The target was an isochorismatase-like domain-containing protein, with this sequence: MGYGLMLVDVQRNMLDGETAIEGAAAFRDTMSGLLERAREARIPIVHVQNDGDPGDPDEPGTPGWEFVFRPLPGEPVVRKDVTNTFESNPALADVLHAMGVSTLIVAGLQSEYCIQATALGALERGFDVIVPADGHATYDDAEPAAEISERVAIELAAEGVTIVDLVELRFD

The starting binder was this nanobody, numbered sequentially along its chain: QLQLVESGGGLVQAGGSMRLSCAASRNVDSYRVGWHRQAPGKQRELVAKIAGRRTNYADSVKGRFTISRDNTKNTVYLQMNSLKVEDTAVYYCAADRPYSRTVYWGQGTQVTVSS

Folding the sequences together gives this model.
């Protein structure tokens, strides 16, 4: 019954300024609400920070690399430079299991990259996984962002990830 | 800095097959990786793109070309089947991310399709 929250790549480059996703303000509010609920429930929270390459908007040491929401004491920060958080952090699954986490809520950016890869990585490591339907987002590409996010949710559900709206998400 | 090196080009008869490889100096799974080509006297054109688990193809190659990725080898492939003389070009691998100031390009590999 142990829940944990992974906030993946919720960094200023994607939610603030010229490089922000469409609908960044609304998504930021959604993530803020999710984070607040997780803190009130006192479940473990992991903040995942992506390290971009030189010239990327999330290059370490740039404003775009910084978190939108400051981690509190007791909320671990892990870093990665590949899409699957667990590949960059081999001990993370064991640490989370030792903390009593059996169900991981994975939310953040980008739907088709780090969210999809991290959610599948968590499944492979024995977690039950929840991805909120409205808890991930991305950029437009050859397709609109909403189509990409919807397809990612469908693919994750087919692999055994639980997809629910945030309003229906329960931490009990 | 990400480096891309293409290989696998050469001479092939029309109707034949060829596989190009784009070897990256590190993991590129968070990049949009594309194969482009430039025929003599023509502008460079996108042929195939892989982004996450999504692929896109130019109409001229749909059904004949397949882009794929092997993250254990940091390599993106272009499988080219049913080759036509019109496919003759220098093929380039490119990788980028949204709003990055840098687009990484390989040096190119020549593909020549003879009749």
């Amino acid at each position: 019954m142990g829940y944990g929250l992974m906030l993946v790549d919720v960094q200023r480059n994607m939610l603030d300024g010229e490089t922000a996703i469409e609908g960044a303000a609304a998504f930021r509010d959604t993530m803020s609400g999710l984070l607040e609920r997780a803190r009130e429930a006192r479940i473990p929270i992991v903040h995942v920070q992506n390290d971009g390459d030189p010239g990327d908007p999330d290059e370490p040491g740039t404003p775009g690399w910084e978190f939108v929401f400051r981690p509190l004491p007791g909320e671990p920060v892990v870093r990665k430079d590949v899409t699957n958080t667990f590949e960059s952090n081999p001990a993370l699954a064991d640490v989370l299991h030792a903390m009593g986490v059996s169900t991981l809520i994975v939310a953040g950016l980008q739907s088709e990259y780090c969210i999809q890869a991290t959610a599948l990585g968590a499944l492979e490591r024995g977690f039950d996984v929840i991805v909120p339907a409205d808890g991930h987002a991305t950029y437009d590409d050859a397709e609109p962002a909403a189509e990409i996010s919807e397809r990612v949710a469908i693919e994750l559900a087919a692999e055994g990830v639980t997809i629910v709206d945030l309003v229906e998400l329960r931490f009990d | 800095q990400l480096q891309l090196v293409e290989s696998g080009g050469g001479l092939v008869q029309a109707g034949g097959s060829m596989r190009l490889s784009c070897a990256a100096s590190r993991n590129v799974d968070s990049y949009r990786v594309g194969w482009h080509r430039q025929a003599p006297g023509k502008q460079r054109e996108l042929v195939a793109k892989i982004a996450g688990r999504r692929t896109n193809y130019a109409d001229s190659v749909k059904g004949r070309f397949t882009i794929s990725r092997d993250n254990t080898k940091n390599t993106v492939y272009l499988q080219m089947n049913s080759l036509k003389v019109e496919d003759t070009a220098v093929y380039y691998c490119a990788a980028d991310r949204p709003y990055s100031r840098t687009v990484y390009w390989g040096q190119g590999t020549q593909v020549t399709v003879s009749s």

All structures and binding effects described here were computed, not measured in experiments.

## Trial 1: positions 52 and 97

The first trial changed the binder's glycine 52 to methionine and arginine 97 to asparagine. Gly52, in CDR2, had only grazed target Glu112 and Tyr113, while Arg97, in CDR3, formed salt bridges with target Asp56 and Asp58.

In predicted binding, the variant was severely impaired, and the starting sequence remained the working design. The binder could no longer be placed reliably. Losing a positive charge beside two aspartates was a plausible cause, though the methionine may also have contributed.

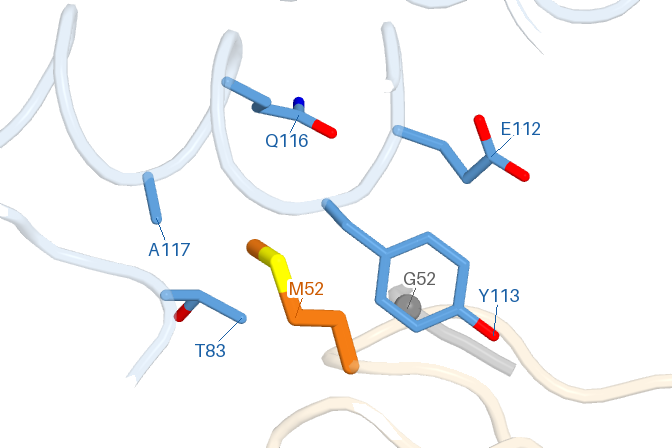
Glycine 52 to methionine, with the old residue in gray, the new in orange, and target residues including Glu112, Tyr113 and Gln116 in blue. Each close-up shows one of several predicted models, with close polar atoms joined by dashes; the text goes by what most predictions agree on, which may be fewer bonds.

## Trial 2: positions 52 and 100

Next came glycine 52 to tyrosine and serine 100 to arginine. Unlike the lightly engaged Gly52, Ser100 in CDR3 had rested against target Asp56, hydrogen bonding to it and to the backbone of Gly55.

The model said binding stayed about the same, and neither change was kept. Tyr52 lay against target Tyr113, Gln116 and Ala117, and Arg100 formed a salt bridge with Asp56. Losses elsewhere may have offset these gains, including a backbone hydrogen bond between binder Arg101 and target Gly55.

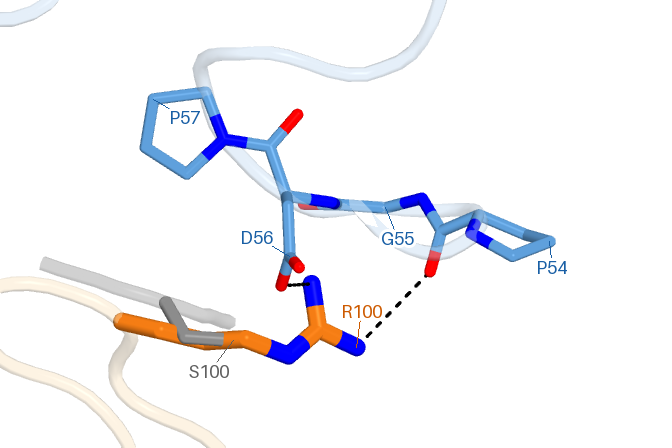
Serine 100 to arginine, beside target Pro54 through Pro57.

## Trial 3: positions 53 and 100

This trial changed arginine 53 to histidine and serine 100 to histidine. Arg53 had brushed target Gln116, Leu120 and Glu155, while Ser100 held Gly55 and Asp56.

The computed expectation was much weaker binding, and the pair was dropped. No dependable complex emerged, so contacts could not show which histidine mattered more.

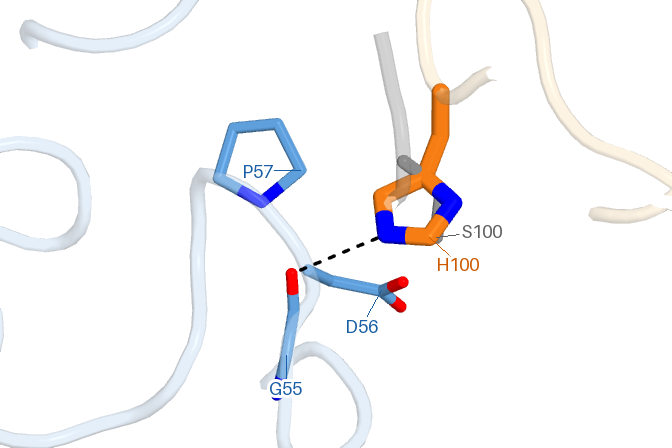
Serine 100 to histidine, near target Gly55, Asp56 and Pro57.

## Trial 4: position 29

A single change was made in CDR1: aspartate 29 to asparagine. Asp29 had leaned on target Thr83, hydrogen bonding to its side chain and backbone, close to the like charge of Glu87.

The predicted outcome was a decline in binding, so Asp29 stayed. The variant's position on the target was uncertain. Asparagine removes the repulsion, but its amide may have been a poorer hydrogen bond acceptor for Thr83.

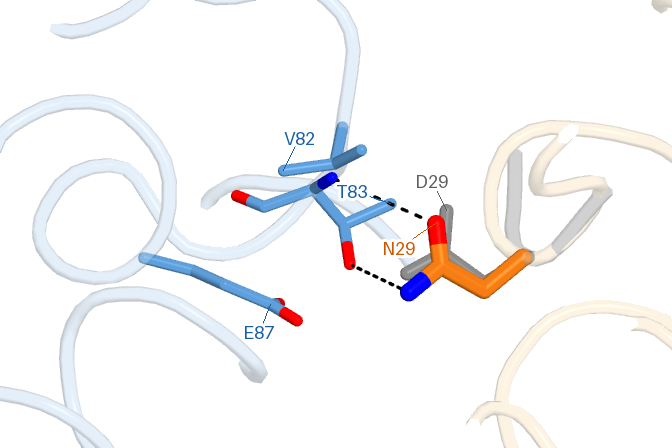
Aspartate 29 to asparagine, with target Val82, Thr83 and Glu87.

## Trial 5: positions 31 and 102

The changes were tyrosine 31 to phenylalanine and threonine 102 to tyrosine. Tyr31 had hydrogen bonded to target Asp53, and Thr102 had skimmed Pro54 and Gly55.

In the model, the pair appeared to impair binding and was set aside. Phe31 kept only faint contact with target Asp53 and Tyr113, Tyr102 found no lasting partner, and binder Arg97 traded target Asp58 for Asp53. The missing hydroxyl at position 31 was a likely cost, although it was not tested alone.

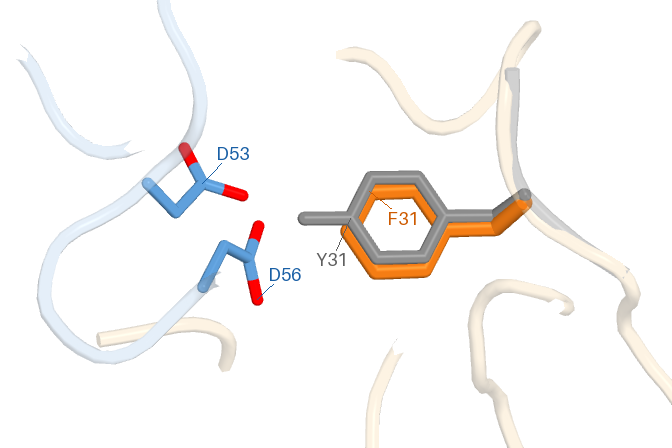
Tyrosine 31 to phenylalanine, near target Asp53 and Asp56.

## Trial 6: position 30

This trial changed serine 30 to aspartate. The small CDR1 serine had made only slight contact with target Thr83 and Tyr113.

The change greatly weakened predicted binding and was discarded. No reliable placement was found. Nearby target loops carry several aspartates, so an added negative charge was probably repelled.

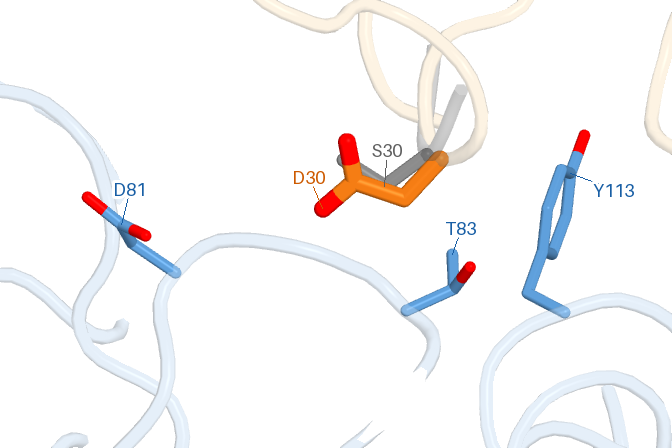
Serine 30 to aspartate, with target Asp81, Thr83 and Tyr113.

## Trial 7: position 97

Arginine 97 to leucine was tried alone, replacing the side chain that bridged target Asp56 and Asp58.

Binding-wise, the variant was predicted to be badly impaired, and Arg97 was retained. The model settled on no clear arrangement. Leucine offers carboxylates neither charge nor side-chain hydrogen bonds, which suggested, as in trial 1, that this acidic loop needed a positive partner.

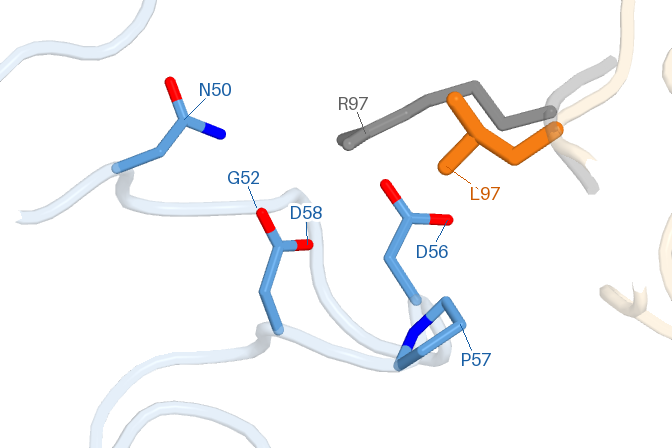
Arginine 97 to leucine, facing target Asn50, Asp56 and Asp58.

## Trial 8: positions 32 and 100

Arginine 32 to tyrosine was combined with serine 100 to glycine. Arg32 had lightly touched target Tyr113 and Asp141, while Ser100 hydrogen bonded to Gly55 and Asp56.

According to the model, the pair greatly weakened the interface, and it was not kept. There was no trustworthy structure to inspect. Glycine may have loosened CDR3 as well as removing a hydroxyl, or the tyrosine may have fitted poorly.

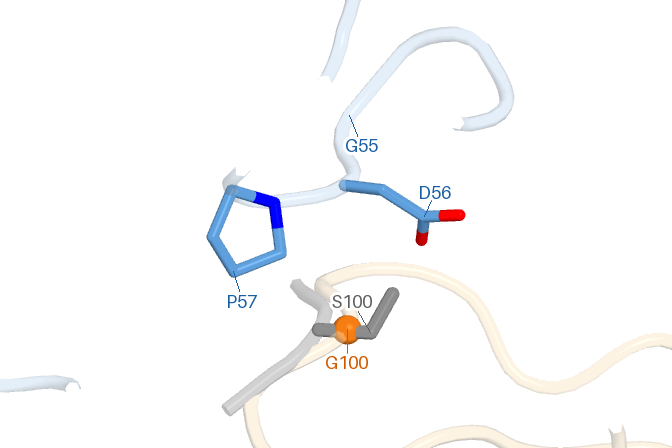
Serine 100 to glycine, beside target Gly55, Asp56 and Pro57.

## Trial 9: positions 54 and 98

This trial changed arginine 54 to tyrosine and proline 98 to glycine. Arg54 had lain against Arg151 on a target helix despite their like charges, and Pro98 against target Tyr139.

The computed estimate was weaker binding, so the working design stood. Tyr54 nestled against target Glu112, Arg151, Val152 and Glu155 and hydrogen bonded to the helix. However, Gly98 hardly reached Tyr139, and binder Asn27 lost target Val82. Giving up proline's rigidity and packing may have outweighed the tyrosine's new contacts.

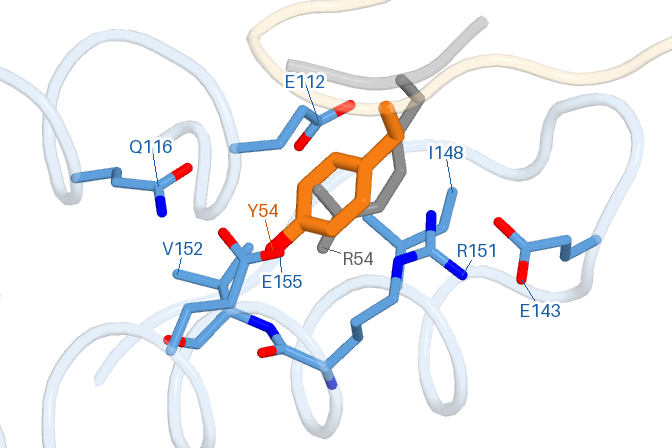
Arginine 54 to tyrosine, with target Glu112, Arg151, Val152 and Glu155.

## Trial 10: positions 27 and 100

Two changes were made to the binder: asparagine 27 to leucine and serine 100 to phenylalanine. Asn27 had rested on target Val82, and Ser100 had bonded to Gly55 and Asp56.

The result was a steep decline in predicted binding, and both were dropped. The binder had no convincing position. A phenyl ring cannot replace serine's hydrogen bonds, which may have mattered, but its effect could not be separated from the leucine's.

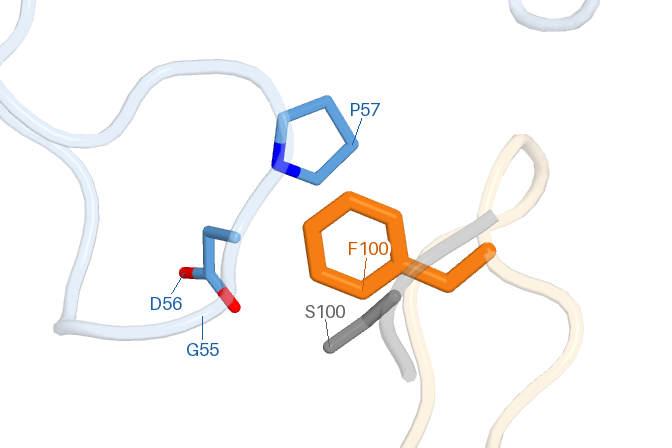
Serine 100 to phenylalanine, near target Gly55, Asp56 and Pro57.

## Trial 11: positions 54 and 97

Here the changes were arginine 54 to isoleucine and arginine 97 to glutamate. The first arginine had contacted target Arg151, and the second Asp56 and Asp58.

The pair appeared to impair modelled binding severely and was rejected. Although no reliable complex was available, glutamate would be expected to repel both aspartates, consistent with the earlier replacements of Arg97. The isoleucine's share was unknown.

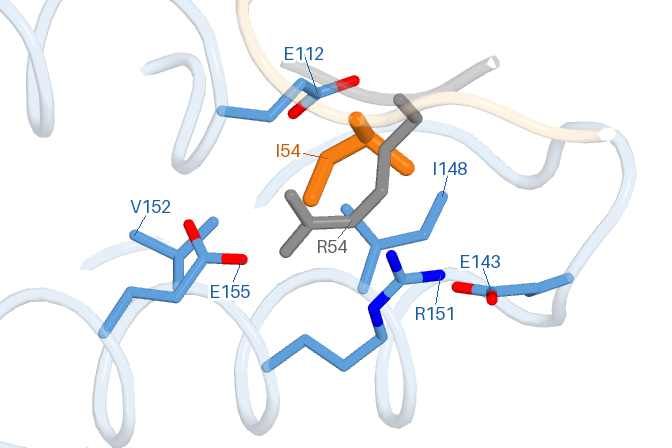
Arginine 54 to isoleucine, near target Ile148, Arg151 and Glu155.

## Trial 12: positions 32 and 100

This trial changed arginine 32 to glycine and serine 100 to asparagine. Arg32 had sat at the fringe of target Tyr113 and Asp141, and Ser100 had engaged Gly55 and Asp56.

The changes left predicted binding essentially unchanged and were not adopted. Gly32 still grazed Tyr113, and Asn100 kept a hydrogen bond to Asp56, though binder Arg101 lost its backbone bond to Gly55. The Arg32 side chain thus seemed dispensable here, and asparagine a passable polar substitute for serine.

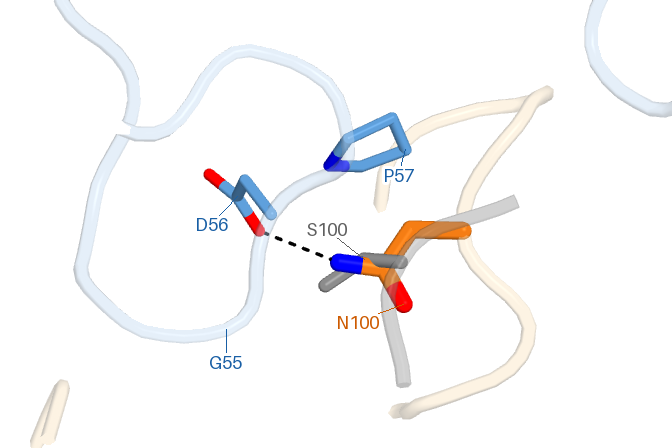
Serine 100 to asparagine, with target Gly55, Asp56 and Pro57.

## Trial 13: position 100

Serine 100 to histidine was now tried alone, again replacing the hydrogen bonding partner of target Gly55 and Asp56.

In terms of computed binding, the variant was impaired, and Ser100 stayed. His100 hydrogen bonded to Asp56 and pressed against it and target Pro57. The bonds to Gly55 disappeared, but they had also gone in trials 2 and 12, so contacts did not fully explain the decline. The larger drop in trial 3 suggested that His53 had added harm there.

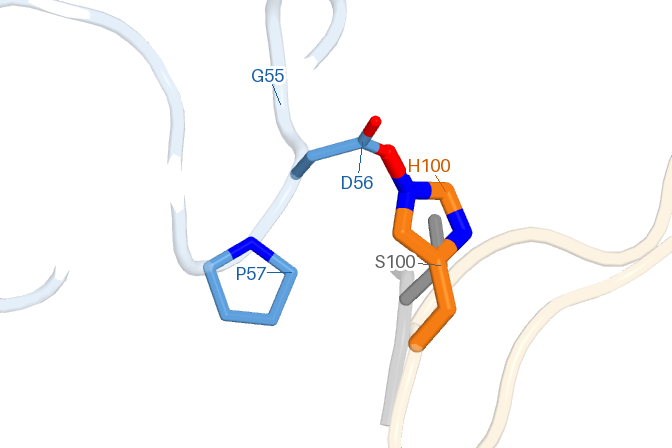
Serine 100 to histidine, beside target Gly55, Asp56 and Pro57.

## Trial 14: position 30

The next change was serine 30 to arginine, where the serine had scarcely reached target Thr83 and Tyr113.

The model said this greatly strengthened the interface, and the variant became the working design. Arg30 formed a salt bridge with target Asp53, hydrogen bonded to the backbones of Asp51 and Asp81, and lay along Asp81, Val82 and Thr83. A long, positive side chain probably suited this underfilled, acidic site, where aspartate had fared so poorly.

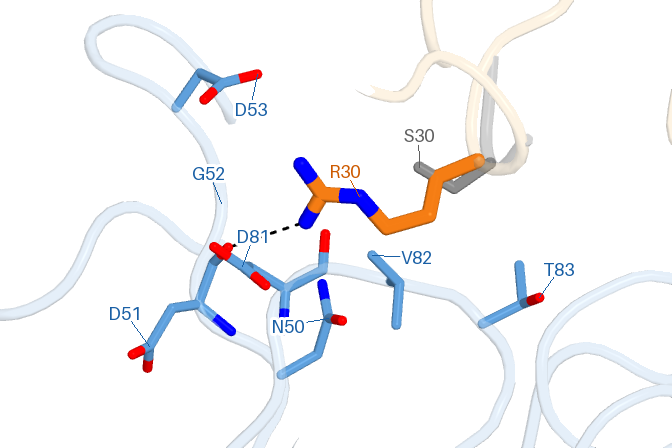
Serine 30 to arginine, among target Asp51, Asp53, Asp81, Val82 and Thr83.

## Trial 15: positions 29 and 56

With Arg30 in place, this trial changed aspartate 29 to glycine and asparagine 56 to methionine. Asp29 had still hydrogen bonded to target Thr83, while binder Asn56 only brushed target Ala142.

The prediction was for weaker binding than the working design, so neither change was kept. Met56 settled against Ala142, but Gly29 made only glancing contact with target Thr83 and Tyr113. The added nonpolar contact probably did not repay the lost hydrogen bonds.

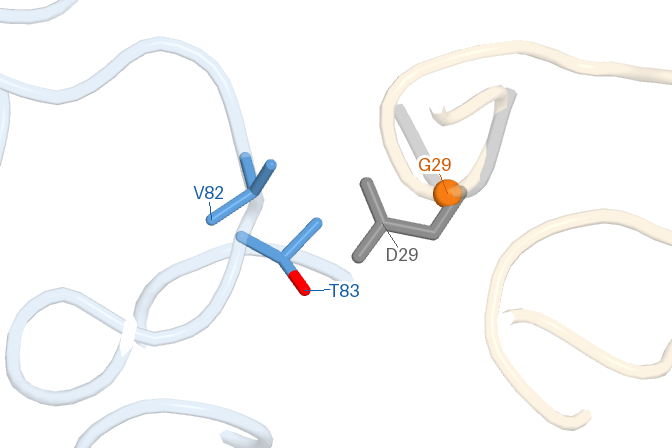
Aspartate 29 to glycine, beside target Val82 and Thr83.

## Trial 16: positions 29 and 101

The binder received two changes: aspartate 29 to glutamine and arginine 101 to histidine. Asp29 had held target Thr83, and Arg101 had shared a backbone hydrogen bond with target Gly55.

The outcome was a large decline in computed binding, and the working design stood. Gln29 bonded to the Thr83 side chain but not its backbone. His101 made no consistent contact, and binder Ser100 let go of target Asp56. Both CDR1 and CDR3 seemed to have loosened, so neither change could take the blame alone.

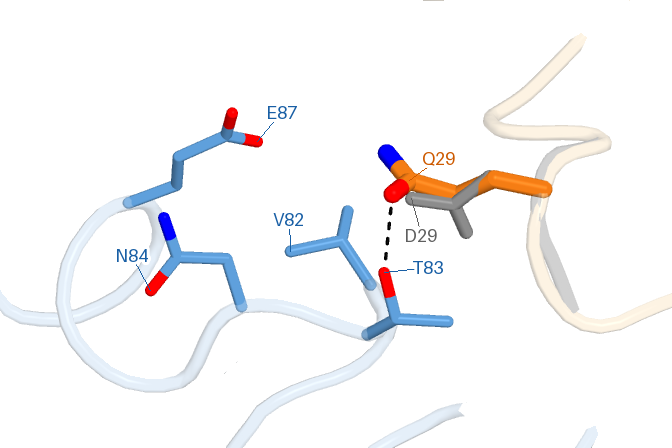
Aspartate 29 to glutamine, with target Val82, Thr83, Asn84 and Glu87.

## Trial 17: positions 30 and 53

This trial changed arginine 30 to tyrosine and arginine 53 to leucine. Arg30 had linked target Asp51 and Asp53 with the stretch from Asp81 to Thr83, while binder Arg53 had skimmed target Gln116, Leu120 and Glu155.

The pair appeared to improve predicted binding and was carried forward. Tyr30 fitted against target Asn50, Thr83, Tyr113 and Cys114 and hydrogen bonded to Gln110, whereas Leu53 only grazed Gln116. Binder Arg54 gained a salt bridge with target Glu155, Arg97 switched from target Asp58 to Asp53, and Pro98 moved from target Tyr139 to Gln110. Aromatic packing may have more than replaced Arg30's salt bridge, though neither change was isolated.

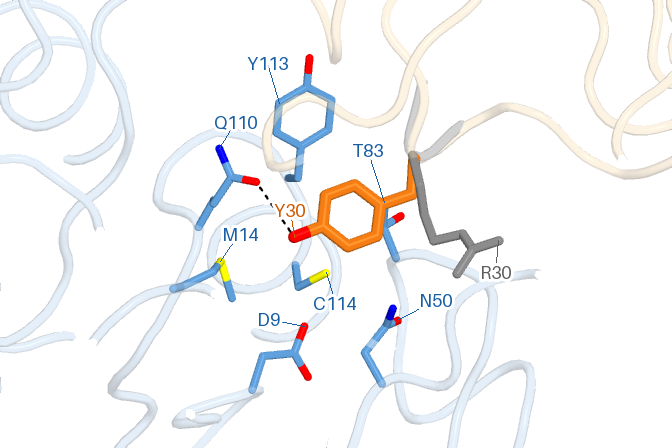
Arginine 30 to tyrosine, among target Asn50, Thr83, Gln110, Tyr113 and Cys114.

## What the predictions favored

The best design overall carried serine 30 to tyrosine and arginine 53 to leucine. It had a confidently modelled interface and far better predicted binding than the start.

Its sequence was: QLQLVESGGGLVQAGGSMRLSCAASRNVDYYRVGWHRQAPGKQRELVAKIAGLRTNYADSVKGRFTISRDNTKNTVYLQMNSLKVEDTAVYYCAADRPYSRTVYWGQGTQVTVSS

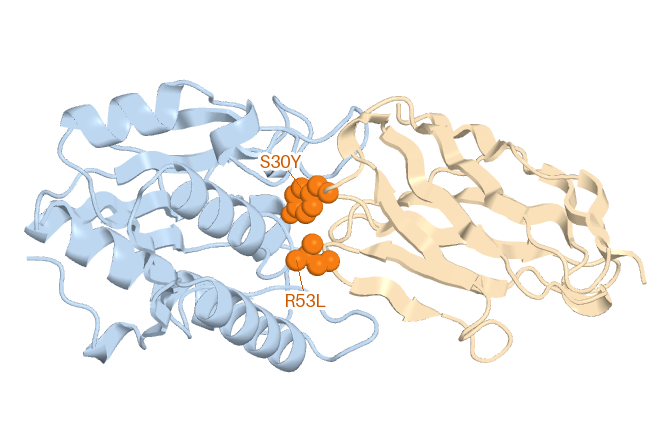
The final complex, with the target pale blue, the binder pale orange, and the changed side chains, Tyr30 and Leu53, as orange spheres.

The predictions favored an interface carried mainly by CDR1 and CDR3. Binder position 30 did best with a large side chain capable of hydrogen bonding: arginine or, better still when paired with Leu53, tyrosine. Position 97 called for arginine against the target's acidic loop around Asp56. The predictions also favored keeping Asp29 for target Thr83 and, on evidence from paired changes, Tyr31 for target Asp53 and proline at 98. Binder Arg26, Lys49 and Tyr99 made contacts too, but were never varied.

Position 100 suited serine, with asparagine or arginine tolerated in combination. The changes to avoid were a negative charge at 30, replacement of Arg97 or Asp29, and histidine at 100, with phenylalanine and glycine there also suspect.